The surface covered by the binder on HesB, an Fe-S cluster assembly protein from an Acidimicrobiia bacterium, spanned several helices and loops, where lysines and arginines lay among exposed aromatic side chains. The starting minibinder, 63 residues long, met it with two helices and a tail rich in aspartate and phenylalanine. All structures and binding effects described here were model predictions, and experiments might show otherwise.

Target sequence: MPEVLPWTSSEDANRLLATSPLALMIGMLLDQQVRMEVAFHSPHALQERLGQPLDAARIAAVDGDELETIFRGPPALHRFPNAMARRTQALCQALSDQYDGDAAAIWRTAADGRELLKRLKKLPGFGDAKARIFAGIVGKRLGEGPPGWEEVAADWPSIADIAEFDQIDALRQAKARMKAEQKAAKGRR

Starting binder sequence: QNEDERDERFERLMEEYDRLQEAYEEARSPEERRRIAARLREVQRRLEELGDDDGDFFFFDFN

The two are predicted to dock like this:
């Protein structure tokens, strides 16, 4: 297990991502329509606003309007803070109901990569792409991938490939190139 | 005010995306899959109009 995931400019946020499976999953949930650095910083900011360590059952139980207010800040934890507060709460409810609040159990008790992918895709907000990126995080960054995780992990550029903060700009460029190539391939048909 | 309306549009688009993604995986014919993929591409386009798509959100190629 790494001491940090160096995906933000904040050492405390980077340490939280490596030590809190829940923080890591919330960051992945938020990682859309904002810069990756913002999405992965926000779990630490959320924890500071809540005044307590992140806990799935507690977040699920917070009044929905209150959680939206917390997400709005200022500063907002996401470009779409109301929607993302609700999605974060739904994720935490699912983790509480299905894994007793222990997000790491999703991958630590999965028999293989296919089971891991299946578990992730059942979570609110985790479609096929996020689930496969997260499987890659578990295998490549955490070193905790169940047997066969390599076959389900994203095979395109993602945050799972980032071991140093200064690599994120290159990743952003690679993702832009990949999207352009996908559009060109569809145009040929 | 206007941020609340944008947030609501985002939420509706994501709910539609989630439903269409599930339908795409369960589609029983190539024609049904293509129809769903066209709708997914339209939802993706509208999401990109709402905000910077600089995160790890990556729509799978539906063809």
């Amino acid at each position: 297990m790494p001491e940090v995931l160096p995906w933000t400019s904040s050492e405390d946020a980077n340490r939280l991502l490596a030590t809190s499976p829940l923080a890591l999953m919330i960051g992945m949930l938020l990682d859309q329509q904002v810069r990756m650095e913002v999405a992965f910083h926000s779990p630490h900011a959320l924890q500071e606003r809540l005044g307590q360590p992140l806990d799935a059952a507690r977040i699920a139980a917070v009044d929905g309007d209150e959680l939206e207010t917390i997400f709005r800040g200022p500063p907002a934890l996401h470009r779409f803070p109301n929607a993302m507060a609700r999605r974060t709460q739904a994720l935490c409810q699912a983790l509480s109901d299905q894994y007793d609040g222990d997000a790491a159990a999703i991958w630590r008790t999965a028999a293989d990569g296919r089971e891991l992918l299946k578990r992730l895709k059942k979570l609110p907000g985790f479609g096929d792409a996020k689930a496969r990126i997260f499987a890659g995080i578990v295998g490549k960054r955490l070193g905790e991938g169940p047997p066969g995780w390599e076959e389900v992990a994203a095979d395109w550029p993602s945050i799972a490939d980032i071991a140093e903060f200064d690599q994120i700009d290159a990743l952003r460029q690679a993702k832009a190139r990949m999207k352009a190539e996908q559009k060109a391939a569809k145009g040929r048909r | 005010q206007n941020e609340d309306e944008r947030d609501e549009r985002f939420e509706r688009l994501m709910e539609e995306y989630d439903r269409l993604q599930e339908a795409y995986e369960e589609a029983r014919s190539p024609e049904e899959r293509r129809r769903i993929a066209a709708r997914l591409r339209e939802v993706q386009r509208r999401l990109e109009e709402l905000g910077d798509d600089d995160g790890d959100f990556f729509f799978f190629d539906f063809n």

Each round was compared with the reference, the best design up to that point. Substituted residues always belonged to the binder.

The first round made D56R in the tail, where Asp56 had formed a salt bridge with the target's Lys175 and packed against its Asp31, Met36, Ile133 and Ile159. The prediction was a worse binder, with no reliable placement on the target. A long, positive side chain may have been crowded there and repelled by Lys175.

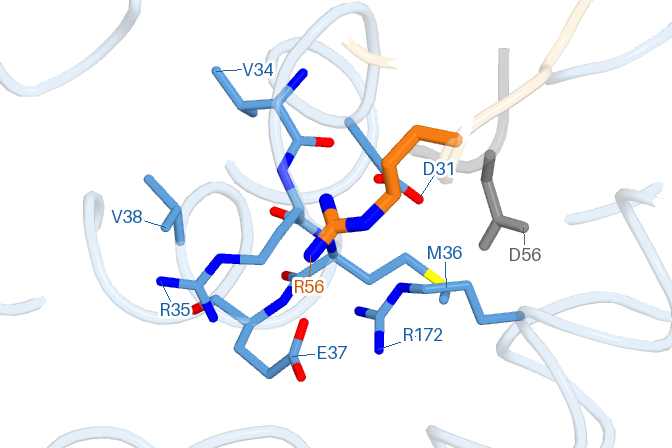
D56R laid onto the earlier pose near target Asp31, Met36 and Arg172, with the old side chain gray, the new one orange and target residues blue. Each close-up shows one of several predicted models, with close polar atoms joined by dashes; a bond that most other predictions lack is treated as absent in the text.

In round two, F57S replaced a tail phenylalanine that lay against target Gln32 and made a backbone hydrogen bond with Asp31. Predicted affinity was essentially preserved. Serine kept both interactions, suggesting that neither needed the ring, although binder Asp54 lost its salt bridge with target Arg172. The reference stayed unchanged.

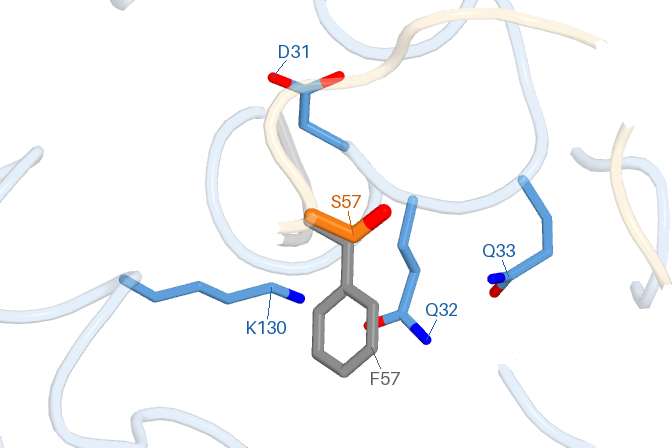
F57S beside target Asp31, Gln32 and Gln33.

Round three, E11D, shortened a first-helix glutamate paired with target Arg86. The modelled interface was about as favorable as that of the reference, which was retained. Aspartate still formed the salt bridge and now packed against Ala83, so charge apparently mattered more than reach.

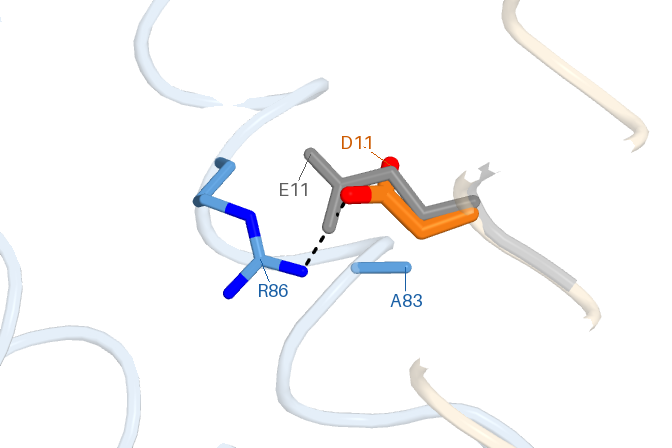
E11D with target Ala83 and Arg86.

Round four combined L50Y and D52E. Leu50, in the second helix, had rested on target Phe80 and hydrogen-bonded through its backbone to Arg79, while Asp52 in the tail grazed Gln33, Val34 and Arg79. According to the prediction, the variant bound less well than the reference. Its position was uncertain, and either enlarged side chain might have fitted poorly.

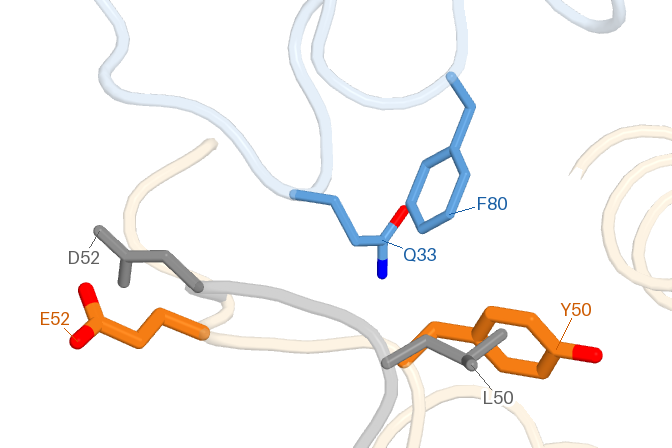
L50Y and D52E near target Gln33 and Phe80.

Q21N and D56N followed in round five, altering a first-helix glutamine that brushed target Asp128 and the aspartate paired with Lys175. The variant behaved in the model as a compromised binder, without a dependable pose. Neutralizing Asp56 may have sacrificed the salt bridge without compensation, but Q21N could also have contributed.

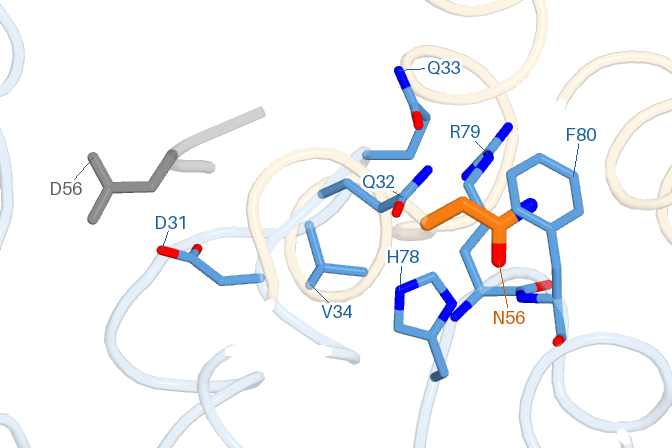
D56N laid onto the earlier pose, with target Asp31, Gln32 and Gln33.

Round six paired R41E with D54L. Arg41, in the second helix, had sat against the like-charged target Lys186, and Asp54 had packed on Arg35 while forming a salt bridge with Arg172. Computed binding was worse than that of the reference, and no convincing complex emerged. Placing leucine among arginines plausibly outweighed any relief of repulsion, though the two effects were not separated.

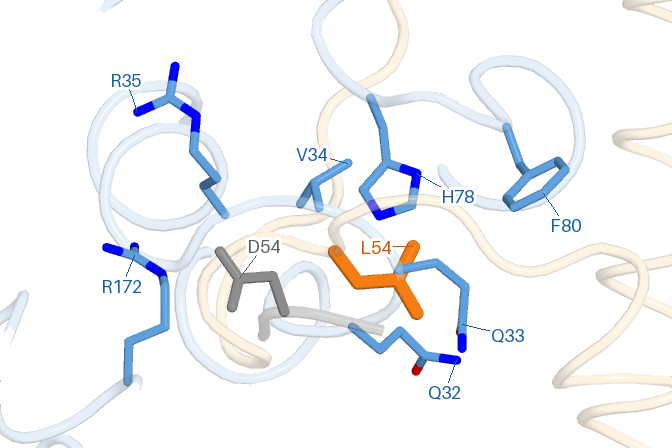
D54L laid onto the earlier pose near target Arg35 and Arg172.

In round seven, D7R replaced a first-helix aspartate that packed on target Phe80 and Asn82 and hydrogen-bonded to the backbone of Asn82 and Ala83. The result was a worse predicted binder that could not be placed with confidence. Aspartate can accept hydrogen bonds from the exposed amides at the start of a helix, a role arginine presumably could not fill.

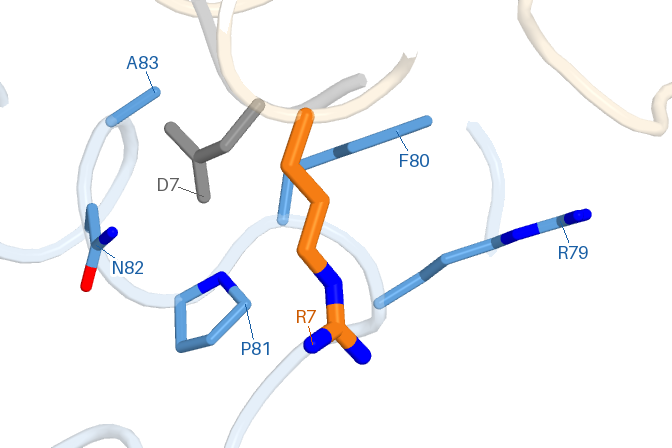
D7R beside target Phe80, Asn82 and Ala83.

Round eight, F57L, returned to the phenylalanine beside target Asp31 and Gln32. Predicted affinity climbed, and this variant became the reference. Leu57 still packed on Gln32 but lost the backbone hydrogen bond. Elsewhere, binder Glu48 paired with target Lys179, Asp54 reached Met36 and Asp56 reached Met28, while binder Asp7 lost its hold on Phe80 and Asn82. Since serine had made no difference, a compact but still hydrophobic side chain may have helped the tail settle.

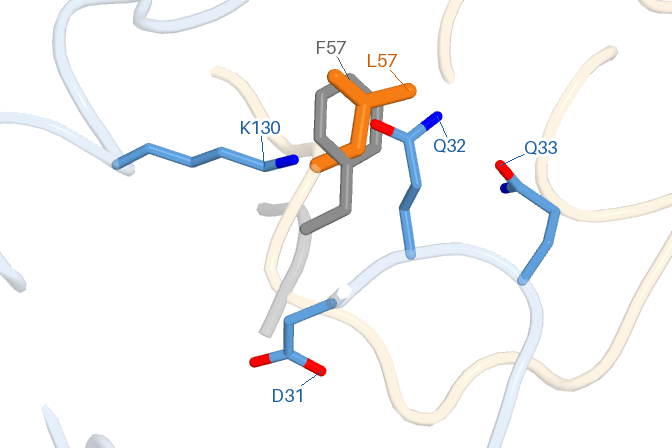
F57L with target Asp31, Gln32 and Gln33.

Round nine introduced Q21D and E22R in the first helix, where Gln21 had only skimmed target Gly127 and Asp128 and Glu22 had no steady partner. The modelled interface was far better, and both substitutions were carried forward. Asp21 packed on Gly127 and hydrogen-bonded to the backbone of Asp128, and binder Asp7 recovered its contacts, although Asp54 left target Met36 and Asp61 left Lys186. A second aspartate gripping backbone was the likeliest explanation, but Arg22, which remained without a partner, could have helped indirectly.

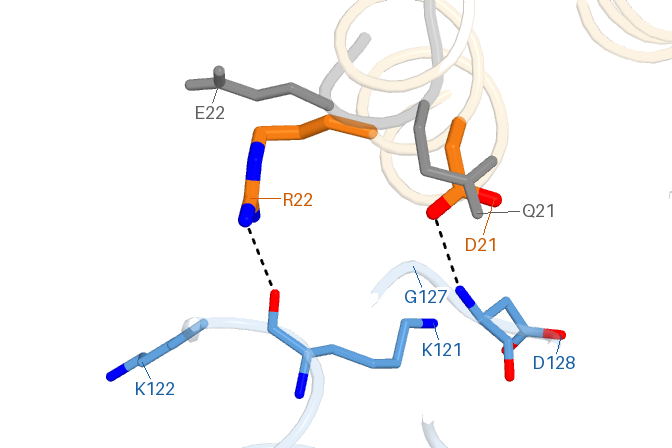
Q21D and E22R near target Lys121, Gly127 and Asp128.

Round ten made E25F, at a first-helix glutamate paired with target Lys121, and D61H, at a tail residue that lightly touched Gln182. According to the prediction, the variant bound far worse than the reference. No trustworthy pose was found. The missing salt bridge was the more obvious suspect, although both substitutions withdrew negative charge from a basic surface.

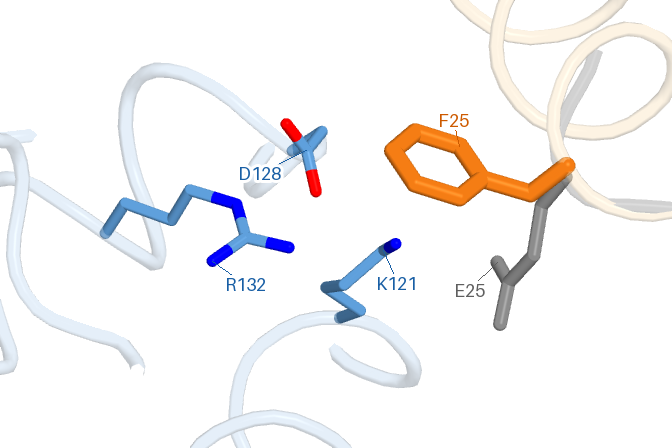
E25F laid onto the earlier pose, with target Lys121, Asp128 and Arg132.

F10H and L57Y came together in round eleven. Phe10, in the first helix, had nestled among target Gln32, Gln33, Phe80, Ala83 and Met84, and Leu57 lay on Gln32. The variant was computed to be a severely compromised binder, with its placement unresolved. Histidine probably suited the partly hydrophobic pocket poorly, and tyrosine's bulk may have added to the cost.

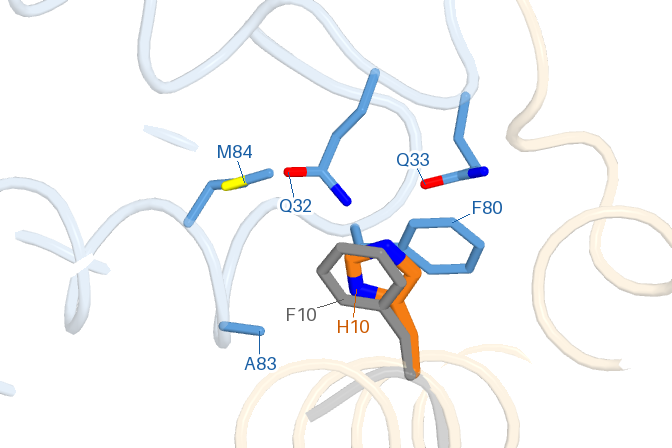
F10H laid onto the earlier pose among target Phe80, Ala83 and Met84.

Round twelve joined E48V with L57K, changing a second-helix glutamate then only loosely touching target Gln33 and Lys179, and the leucine on Gln32. Predicted binding fell far below that of the reference. The pose shifted: Val48 grazed Gln33, Lys57 left Gln32 for the edge of Lys179, and binder Phe58 lost target Met178. Removing an acid and adding a base near Lys179 was probably unfavorable, though neither was tested alone.

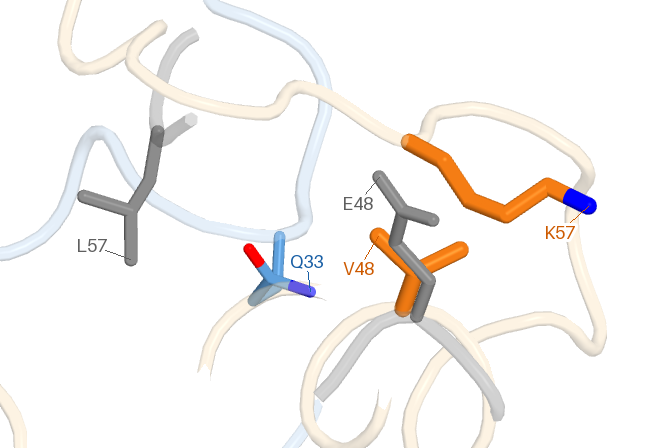
L57K and E48V near target Gln33, with the old binder laid onto the new pose.

In round thirteen, Q44E altered a second-helix residue with no lasting target contact. The model returned a worse binder. Glu44 also found no partner, while binder Glu48 gained a salt bridge with target Lys183, Asp53 a hydrogen bond with Gln33, and Asp61 packing on Lys186. These contacts did not explain the decline.

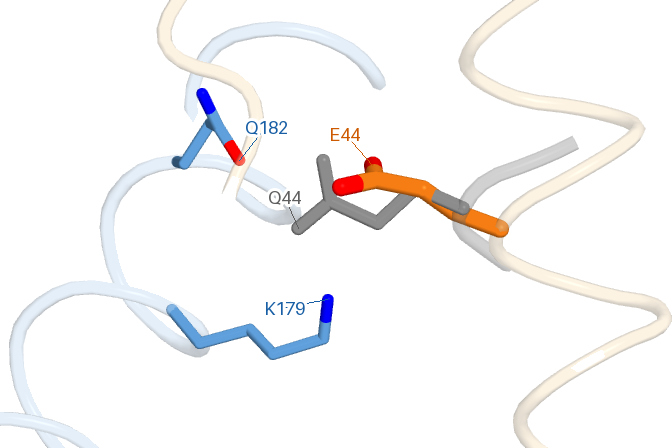
Q44E near target Lys179 and Gln182.

Round fourteen made D53E and D56P in the tail. Asp53 had no steady partner, whereas Asp56 paired with target Lys175, packed on Ile133 and made a backbone hydrogen bond with the like-charged Asp31. Modelled affinity rose, and both substitutions entered the reference. Glu53 stayed free, Pro56 only brushed Gln33 and Lys179, and binder Leu47 now packed on target Gln33. The salt bridge was thus dispensable in this setting. Proline may have stiffened the tail while removing repulsion from Asp31, a combination that arginine and asparagine had not offered, but its share could not be isolated.

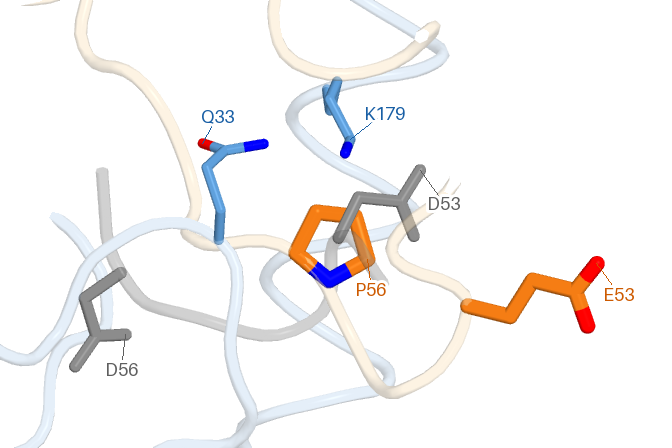
D56P and D53E near target Gln33 and Lys179, with the old binder laid onto the new pose.

Round fifteen, D52Q, changed an aspartate that by then packed on target Gln33 and Arg79 and hydrogen-bonded to the backbone of Val34. The computed interface was far worse than that of the reference, and the binder had no well-defined position. Together with the earlier variant containing glutamate here, this suggested a need for a short acidic side chain.

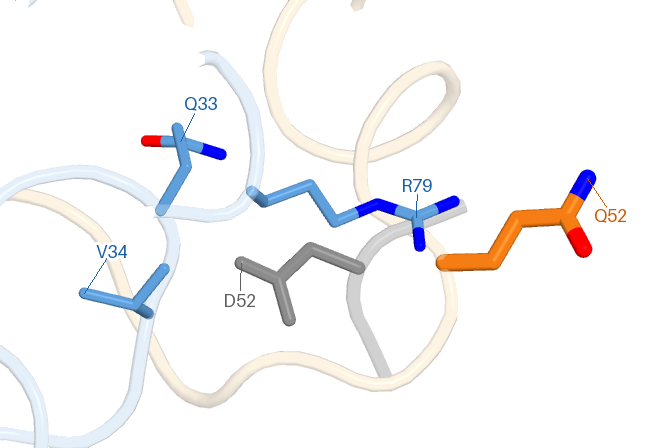
D52Q laid onto the earlier pose, with target Gln33, Val34 and Arg79.

In round sixteen, F58L replaced a tail phenylalanine lying on target Trp156 and Met178. According to the prediction, the variant bound much as the reference did, and it was not adopted. Leu58 packed on Gln32 instead, and binder Pro56 settled on target Asp31, so the tail seemed able to trade one packing arrangement for another.

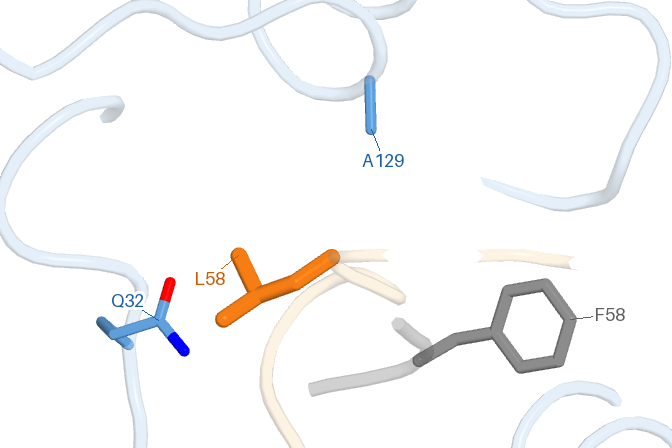
F58L near target Gln32 and Ala129, with the old binder laid onto the new pose.

Round seventeen made R6L in the first helix, where Arg6 had stood close to the like-charged target Arg79. The variant behaved in the model as an improved binder and became the reference. Leu6 made only glancing contact with Phe80, so relief of repulsion was a likelier cause than local packing. In the tail, Pro56 gained contact with target Asp31, and Leu57 with Trp156 and Lys179.

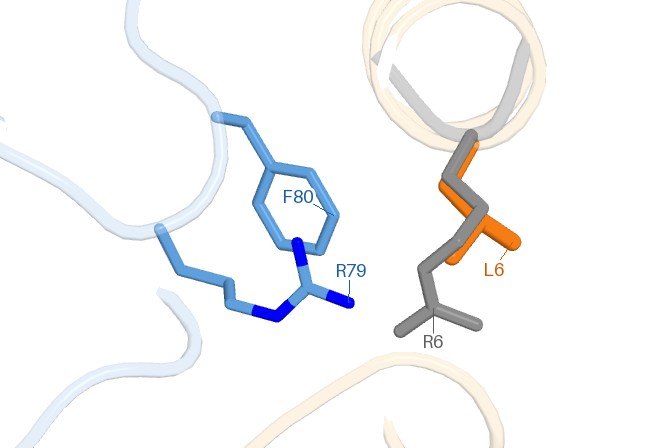
R6L beside target Arg79 and Phe80.

Round eighteen combined D54N with G55M. Asp54 had packed on target Arg35 and paired with Arg172, close to the acidic Glu37, while Gly55 skirted Asp31, Gln32, Gln33 and Lys175. Predicted binding was worse than that of the reference. Asn54 hydrogen-bonded to Gln33, and Met55 just reached Lys175. Binder Glu53 took over Arg172 and Glu3 paired with Arg79, but Pro56, Leu57 and Phe58 all lost packing. Losing either the charge or glycine's flexibility may have displaced the tail.

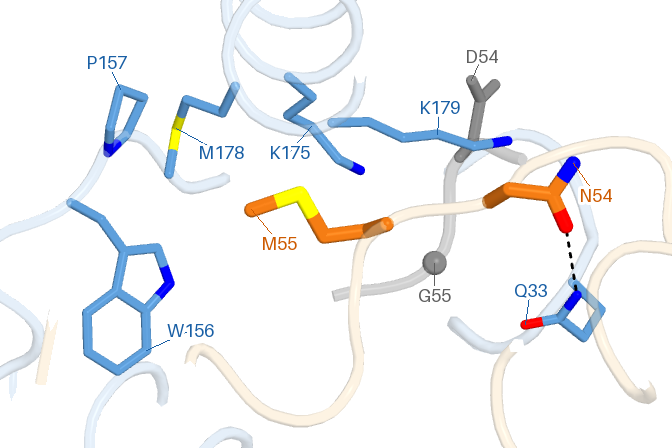
D54N and G55M near target Gln33, Lys175 and Lys179, with the old binder laid onto the new pose.

The best design overall was that of round seventeen, carrying R6L, Q21D, E22R, D53E, D56P and F57L. It was predicted to bind far better than the starting design, with a confidently modelled interface.

Final binder sequence: QNEDELDERFERLMEEYDRLDRAYEEARSPEERRRIAARLREVQRRLEELGDEDGPLFFFDFN

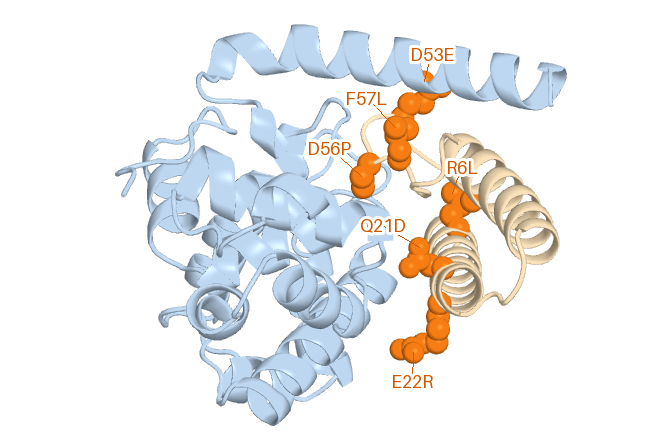
The final complex, with the target pale blue, the binder pale orange and side chains differing from the start as orange spheres.

Taken together, the predictions favored a first helix with Phe10 in the pocket by target Phe80 and Met84, flanked by short acids, Asp7 and Asp21, that could hydrogen-bond to target backbone. Acids at binder positions 11, 18, 25 and 48 met Arg86, Arg87, Lys121 and the Lys179/Lys183 pair, respectively, and either length served at 11. In the tail, they favored aspartate at 52 and 54, glycine at 55, proline at 56 and leucine at 57, with Leu57 and Phe60 covering target Trp156 and either phenylalanine or leucine at 58. Several of these preferences rested on paired substitutions or on contacts alone. The features to avoid were arginine at 6, 7 or 56, a longer side chain at 52, and probably a polar residue at 10 or the loss of the acid at 25 or 54. Negative charge was not favored everywhere, as Q44E showed, and appeared most useful where it met a specific basic side chain or backbone amide.